# Shaping a nanobody against a bacterial arylesterase

The target is an arylesterase from a Gammaproteobacteria bacterium. Its site for the binder, a 117-residue nanobody, combines hydrophobic helical surfaces with acidic loops.

Target sequence: MLKKLFIFTLLSTLISCGDTAKLQALDSNATILAFGDSLTYGTGSSRNNAYPAVLQRLTGHNIINAGIPGEISSKGLSRLPGLIHQYQPDLIIICHGANDILRKLDLNQTKHNLQQMIDNARDNNSQVILVGVPEFGLFLDTSPIYEMLAAENNIPIETDALSDILSKNSLKSDHIHPNSKGYQILAEKIELLLQQSGAIAAD

Starting nanobody: QVQLQESGGGLVQPGGSLRLSCAASGSIFSLSYVGWYRQAPGKQREPVAISYPSGITLYAEPVKGRFTISRDNAQNKVYLQMNSLKPEDTAVYYCWLRDRARGASSWGQGTQVTVSS

Backbone model:
Amino acid sequence: MLKKLFIFTLLSTLISCGDTAKLQALDSNATILAFGDSLTYGTGSSRNNAYPAVLQRLTGHNIINAGIPGEISSKGLSRLPGLIHQYQPDLIIICHGANDILRKLDLNQTKHNLQQMIDNARDNNSQVILVGVPEFGLFLDTSPIYEMLAAENNIPIETDALSDILSKNSLKSDHIHPNSKGYQILAEKIELLLQQSGAIAAD
Amino acid sequence: QVQLQESGGGLVQPGGSLRLSCAASGSIFSLSYVGWYRQAPGKQREPVAISYPSGITLYAEPVKGRFTISRDNAQNKVYLQMNSLKPEDTAVYYCWLRDRARGASSWGQGTQVTVSS
């Protein structure tokens, strides 16, 4: 009786009350898979200035750029298991679905595909964060599917960085792609998210 | 800032139905995402259903097929029809509006839904 009550009380007091979902701290030799499309690949800049390369310089972690320009989420879903097997990543950054949105594909199917990517990652002991992608319409506000997925899965999300970057002409190379400065800012926002989640140290 | 007022919460038996309503102030409703979030005791607030200006609707997986969101742009109202209610649907339900131009969210005060015998 008393031990069971103590355990439940201790568990309740250890549950975080913060807004940002929490991750386990990464080891210094951890591998991060940056998974996505042209926004991960670095279209509009170079591979050395794409957000994964910038993030690697900022954090010192091994970050693999697994971006494929033009990829839709159904194709990404099929590709992800092979990458997980090959790289055994400790954390996957999912920035995907932009081409589904641009093509006006069924957003419920896009959400489902992203959910399956999250499930595949977690079933193979990879932690996950999401990067929100804008709707690319009259307004560049982030598609609600990303916050729904983050809430349903209790994972950290960088909700607005791409929306903010793509709303500023000085930060983009075309209507849908950052320039090098935009990718730098994206990487900095993702670094902050990783710090706030506890995955990497603040500094 | 848009003001949101929910109504229609209450106590209902398992398997029952409720209809939530939310009235919004201002002129941006028809251009906004609108929807419903919920917060159960000891849990974080989570999205339930979202209505796009275009008519697209998105649902959280636990409510799919049981809940239906609808909107009335002329009256600035959004509704949640909740059927086949389960005890796990017990929560405070919040109306939500996202001003897409400003990138800003507005929240109602919440309405309690309790599913219990």

Numbering runs sequentially along each chain, without an antibody scheme, and residues are the nanobody's unless marked as the target's. Initially, CDR2 covers target Leu107, Pro144, Ile145 and Met148, while CDR3 meets target Phe139, Asp141 and Asp160.

Each variant is compared with the parent sequence, the best design so far. All structures and binding effects here are computed estimates that experiments would need to confirm.

## The central tyrosines and CDR3 arginines

The first variant changes Tyr52 to Arg and Arg100 to His. Tyr52 lies against target Leu107 and Pro144 and hydrogen-bonds to target Glu135 and Ser143, while Arg100 rests on target Phe139. The pair is likely a major setback. No reliable binding pose emerges, so contacts cannot explain the loss.

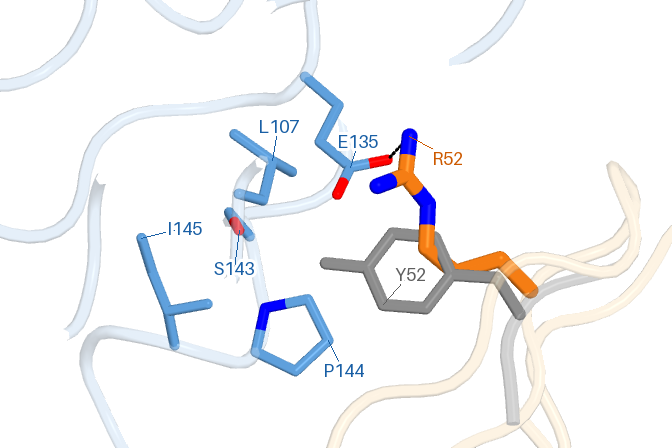
Tyr52 to Arg near target Leu107, Glu135 and Pro144, with the old side chain gray, the new one orange and target residues blue. Throughout, dashed lines are the polar contacts of just the one model drawn; the description keeps to bonds found in a majority of the models.

Next come Tyr33 to Arg and Arg98 to His. Tyr33, in CDR1, touches target Pro144, and Arg98 forms salt bridges with target Asp141 and Asp160. We'd expect binding to be far weaker than the parent's. The nanobody's placement is uncertain, though losing either the tyrosine ring or a dependable positive charge could matter.

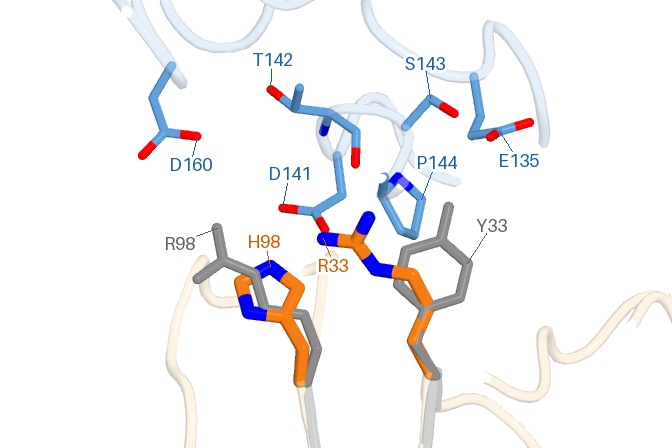
Tyr33 to Arg and Arg98 to His, overlaid on the parent's pose near target Asp141, Pro144 and Asp160.

Another variant combines Tyr33 to Glu, Leu58 to Gly and Arg100 to Pro. Tyr33 and Arg100 meet target Pro144 and Phe139 respectively, and Leu58, in CDR2, covers target Ile145 and Met148. Modelled with the target, this is seemingly a much weaker binder. It has no trustworthy pose; lost packing and altered backbone flexibility are both plausible causes.

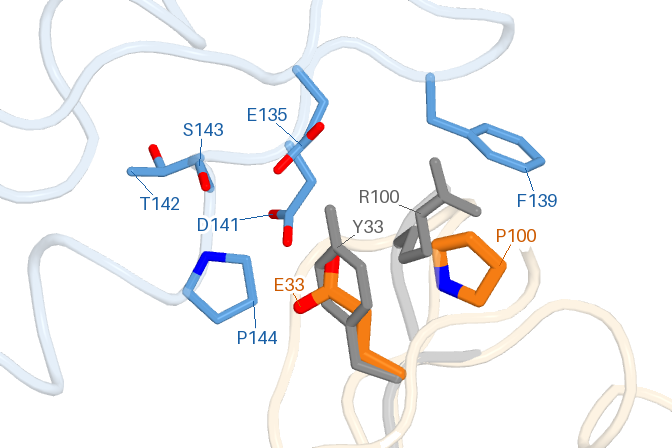
Tyr33 to Glu and Arg100 to Pro, overlaid on the parent's pose near target Glu135, Phe139 and Pro144.

## The rim of the interface

Ile56 to Leu alters a CDR2 residue that only grazes target Leu107. Following this change, the complex shows improved predicted binding. Leu56 settles against that target leucine, probably because branching farther from the backbone suits the gap. The change is carried forward.

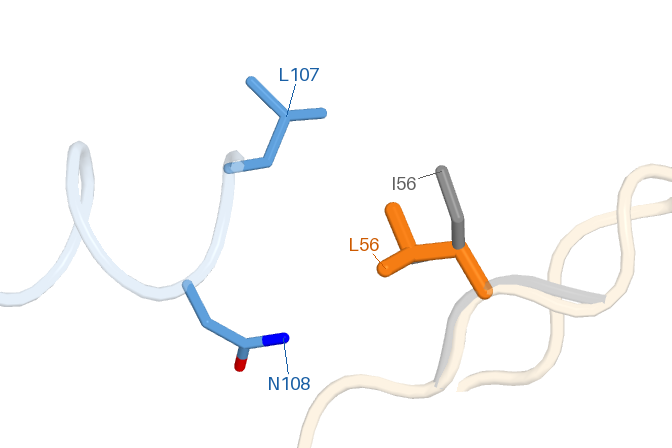
Ile56 to Leu beside target Leu107 and Asn108, with the old binder overlaid on the new pose.

Leu31 to Ile, Ser54 to Asp and Arg102 to Thr alter one residue per CDR, none in steady contact with the target. Together they seem to enhance predicted affinity, and all three join the parent sequence. The new residues make no lasting contacts either, but Tyr33 gains a hydrogen bond to target Asp141, and Arg98 trades its bridge with that residue for one with target Glu147. The benefit may be indirect and cannot be assigned to one change.

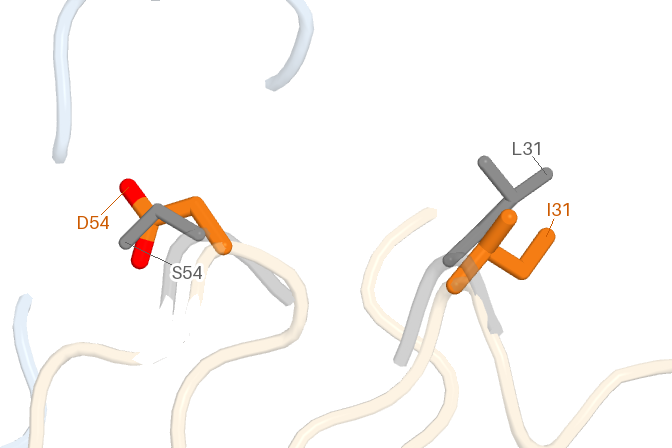
Leu31 to Ile and Ser54 to Asp, with no target residue near enough to draw.

## Around target Pro144 and the acidic loops

Tyr52 to Leu comes with Arg98 to Gln. Tyr52 contacts target Leu107, Glu135 and Pro144, and Arg98 pairs with target Glu147. The combination is likely a setback. Leu52 merely brushes target Leu107 and Pro144, and Gln98 finds no steady partner, so poorer packing, the missing salt bridge or both may be responsible.

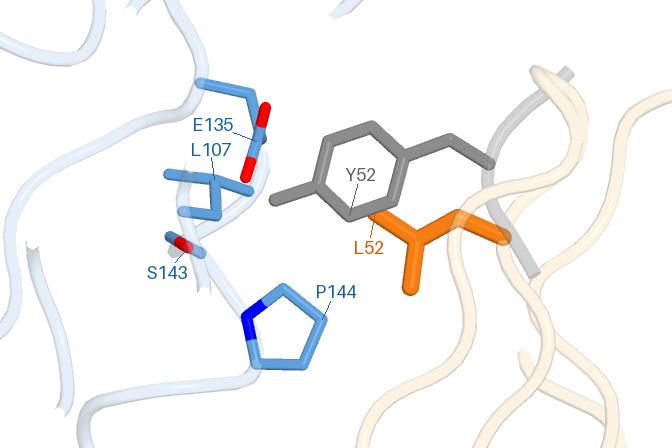
Tyr52 to Leu among target Leu107, Glu135 and Pro144.

Tyr52 to Phe, alone, removes the hydroxyl that bonds to target Glu135. We'd expect binding on par with the parent's, and the parent stays. Phe52 still fits against target Leu107 and Pro144, while Tyr33 switches its hydrogen bond to target Glu135. Arg98 regains bridges to target Asp141 and Asp160 as Arg100 loses one to the former. The ring apparently matters more than its hydroxyl.

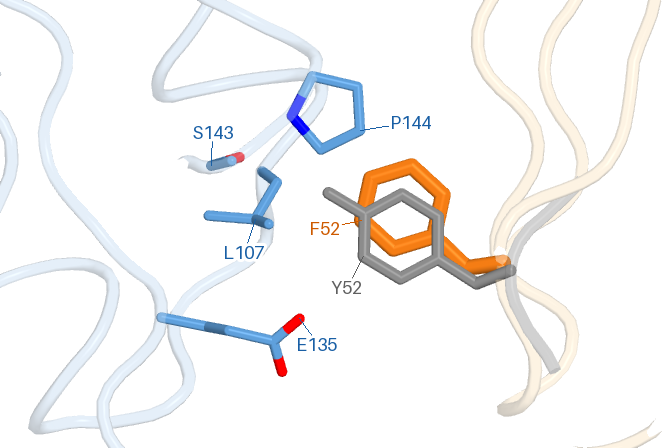
Tyr52 to Phe among target Leu107, Glu135 and Pro144.

Tyr33 to Thr, Leu58 to Phe and Arg98 to Gly come together. On the target, Tyr33 touches Asp141 and Pro144, Leu58 covers Ile145 and Met148, and Arg98 bridges to Glu147. The modelled variant is seemingly a far weaker binder. With no dependable pose, the contacts cannot show which change is responsible.

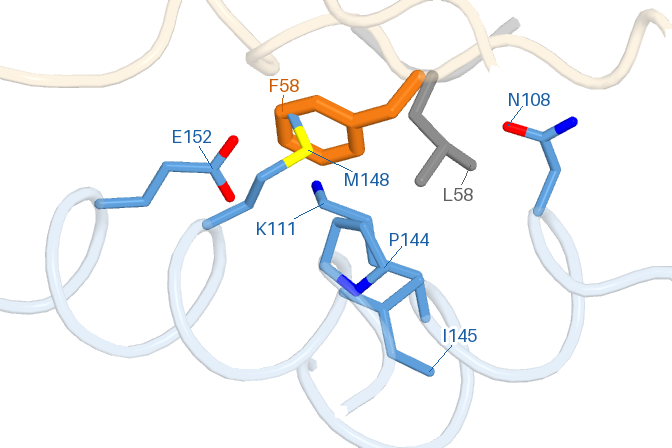
Leu58 to Phe, overlaid on the parent's pose near target Asn108, Ile145 and Met148.

Tyr52 to Lys and Ala101 to Val replace the ring on target Leu107 and Pro144 and a small CDR3 residue on target Phe139. Afterward, the complex shows impaired predicted binding. Val101 keeps its contact, while Lys52 gives up the ring's packing and forms a salt bridge with target Glu135. A charge pair may be a poor substitute for that packing, although valine could contribute.

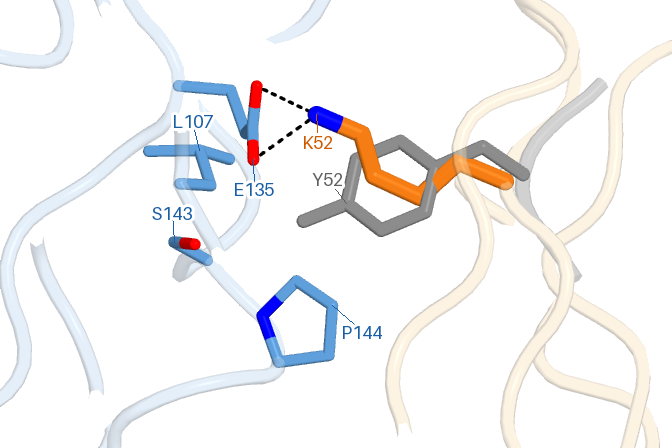
Tyr52 to Lys near target Leu107, Glu135 and Pro144.

Tyr52 to Phe returns alongside Gly103 to Arg. Tyr52 touches target Leu107, Glu135 and Pro144, whereas Gly103, in CDR3, has no steady contact. The pair seems to enhance computed affinity, and both changes are kept. Arg103 lies against target Asp141, hydrogen-bonds to the side chain and backbone of target Ser163, and bridges to target Asp164. Tyr33 and Arg100 now engage target Glu135, and Arg98 moves from target Glu147 to Asp141. Since Phe52 alone makes little difference, the gain probably comes from Arg103 reaching additional acidic surface.

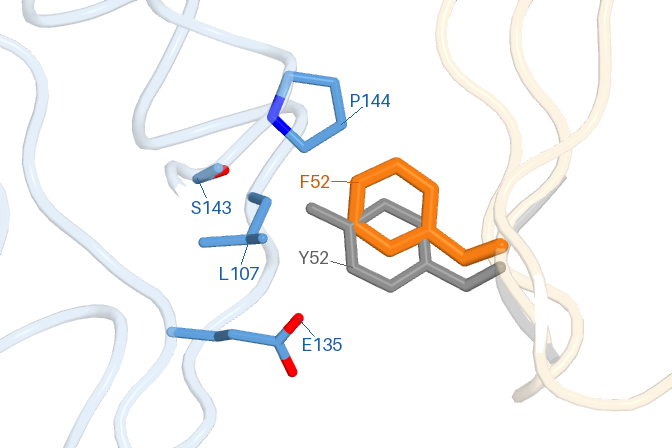
Tyr52 to Phe beside target Leu107, Glu135, Ser143 and Pro144.

## Target Glu135 and the CDR2 flank

Tyr33 to Trp is paired with Leu56 to Asn. Tyr33 bonds to target Glu135 and rests on target Pro144, while Leu56 covers target Leu107. This is likely a step backward. Trp33 touches more of the target but lacks the hydrogen bond, and Asn56 makes no steady contact. Either loss could outweigh the larger ring's added packing.

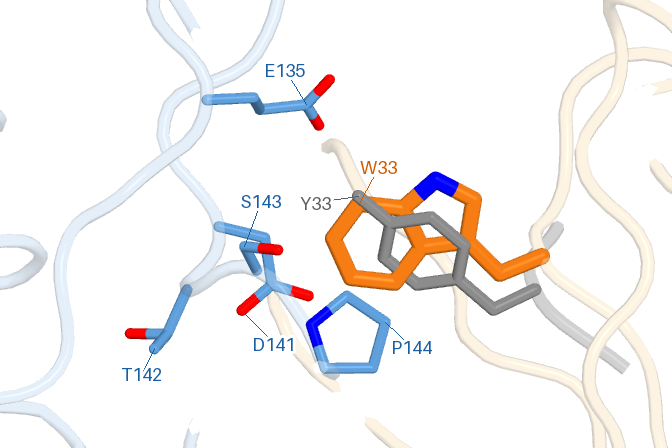
Tyr33 to Trp near target Glu135, Asp141, Thr142 and Pro144.

Tyr33 to Glu, now alone, replaces the same ring between target Glu135 and Pro144. We'd expect much weaker binding than the parent's. Glu33 sits close to the negative charge of target Glu135, the pose shifts, and Arg100 leaves target Phe139. Repulsion and lost ring packing are the likely causes.

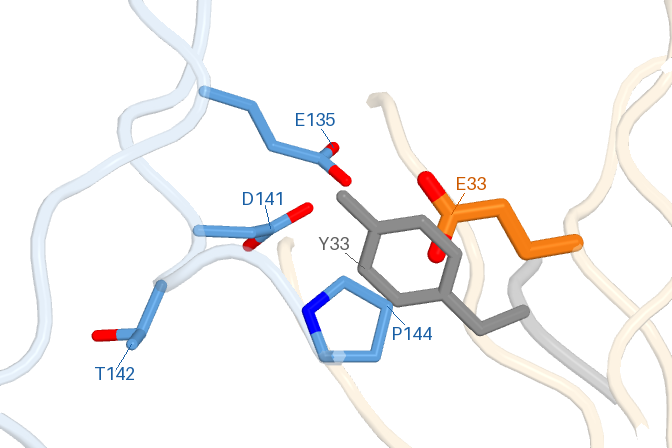
Tyr33 to Glu near target Glu135, Asp141 and Pro144.

Arg100 to Leu replaces a residue that bridges to target Glu135 and leans on target Phe139. In the modelled complex, this is seemingly a weaker binder. Leu100 contacts target Phe139 and Asp141, but the bridge disappears, as do hydrogen bonds from Tyr33 to target Glu135 and from Arg103 to the side chain of target Ser163. Hydrophobic contact alone appears insufficient here.

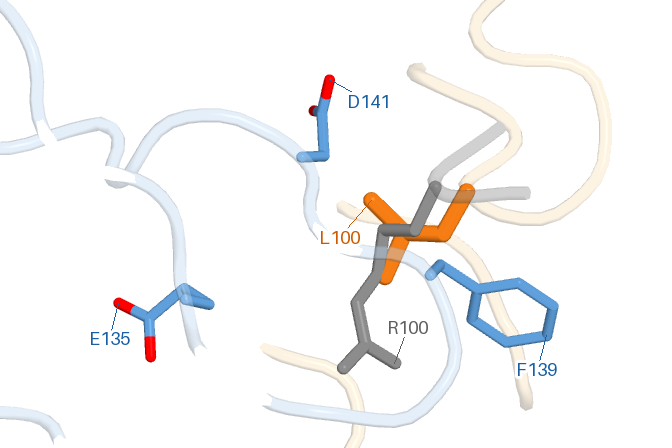
Arg100 to Leu beside target Glu135, Phe139 and Asp141.

Thr57 to Arg and Tyr59 to Arg, both in CDR2, accompany Arg100 to Asn. Thr57's backbone bonds to target Asn108, Tyr59 skims target Lys111, Met148 and Glu152, and Arg100 engages target Glu135 and Phe139. Following these changes, predicted binding is impaired. Both new arginines keep their predecessors' contacts. Asn100 retains target Phe139 but loses the bridge, and the same two hydrogen bonds vanish as with Leu100. That resemblance suggests the charge at position 100 matters, without clearing the other changes.

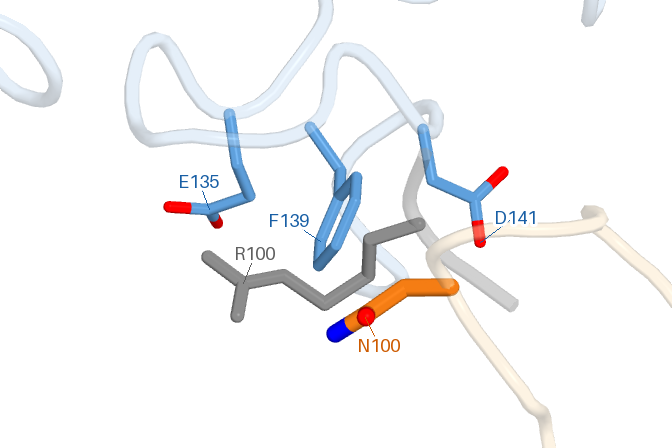
Arg100 to Asn beside target Glu135, Phe139 and Asp141.

Tyr33 to Val, Phe52 to Arg and Leu56 to Tyr alter residues that together contact target Leu107, Glu135 and Pro144. The combination seems to diminish predicted affinity sharply. Arg52 bridges to target Glu135, and Tyr56 hydrogen-bonds along target Asp106 to Asn108, but Val33 scarcely reaches target Pro144. The new polar contacts probably cannot make up for removing both rings from that proline.

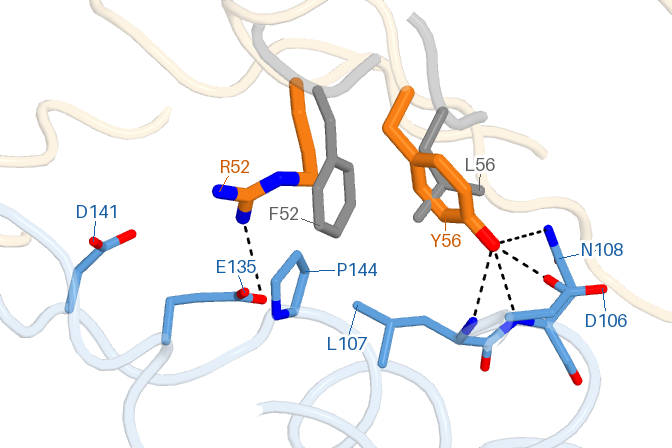
Leu56 to Tyr and Phe52 to Arg near target Asp106, Leu107, Asn108, Glu135 and Pro144.

## The whole interface

The best design carries Leu31 to Ile, Tyr52 to Phe, Ser54 to Asp, Ile56 to Leu, Arg102 to Thr and Gly103 to Arg. It is predicted to bind far better than the starting nanobody, with a confidently modelled interface.

Final sequence: QVQLQESGGGLVQPGGSLRLSCAASGSIFSISYVGWYRQAPGKQREPVAISFPDGLTLYAEPVKGRFTISRDNAQNKVYLQMNSLKPEDTAVYYCWLRDRATRASSWGQGTQVTVSS

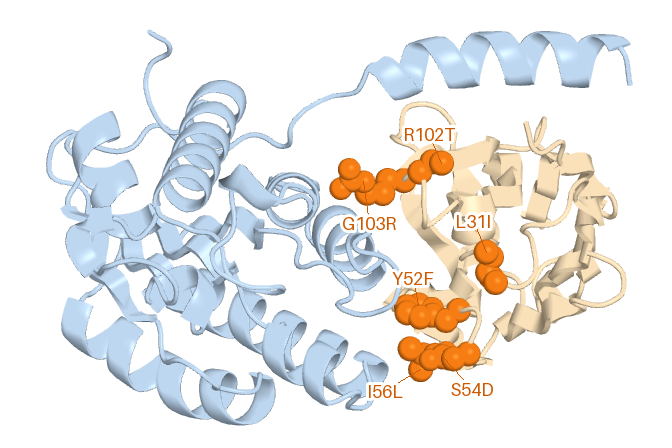
The final complex, with the target pale blue, the binder pale orange and side chains that differ from the start as orange spheres.

The predictions favor aromatic rings at binder positions 33 and 52 against target Pro144: tyrosine at 33, where it also bonds to target Glu135, and phenylalanine or tyrosine at 52. They favor leucine at 56 against target Leu107. Pro47, Ile50 and Leu58 cover target Met148 in the model, although none is tested alone.

Toward the acidic loops, the predictions favor arginines at 100 and 103, paired with target Glu135 and Asp164. Arginine probably suits position 98 too, though it is only changed in combination. They argue against an acid at 33, an uncharged residue at 100, and giving up the central rings in exchange for extra polar contacts.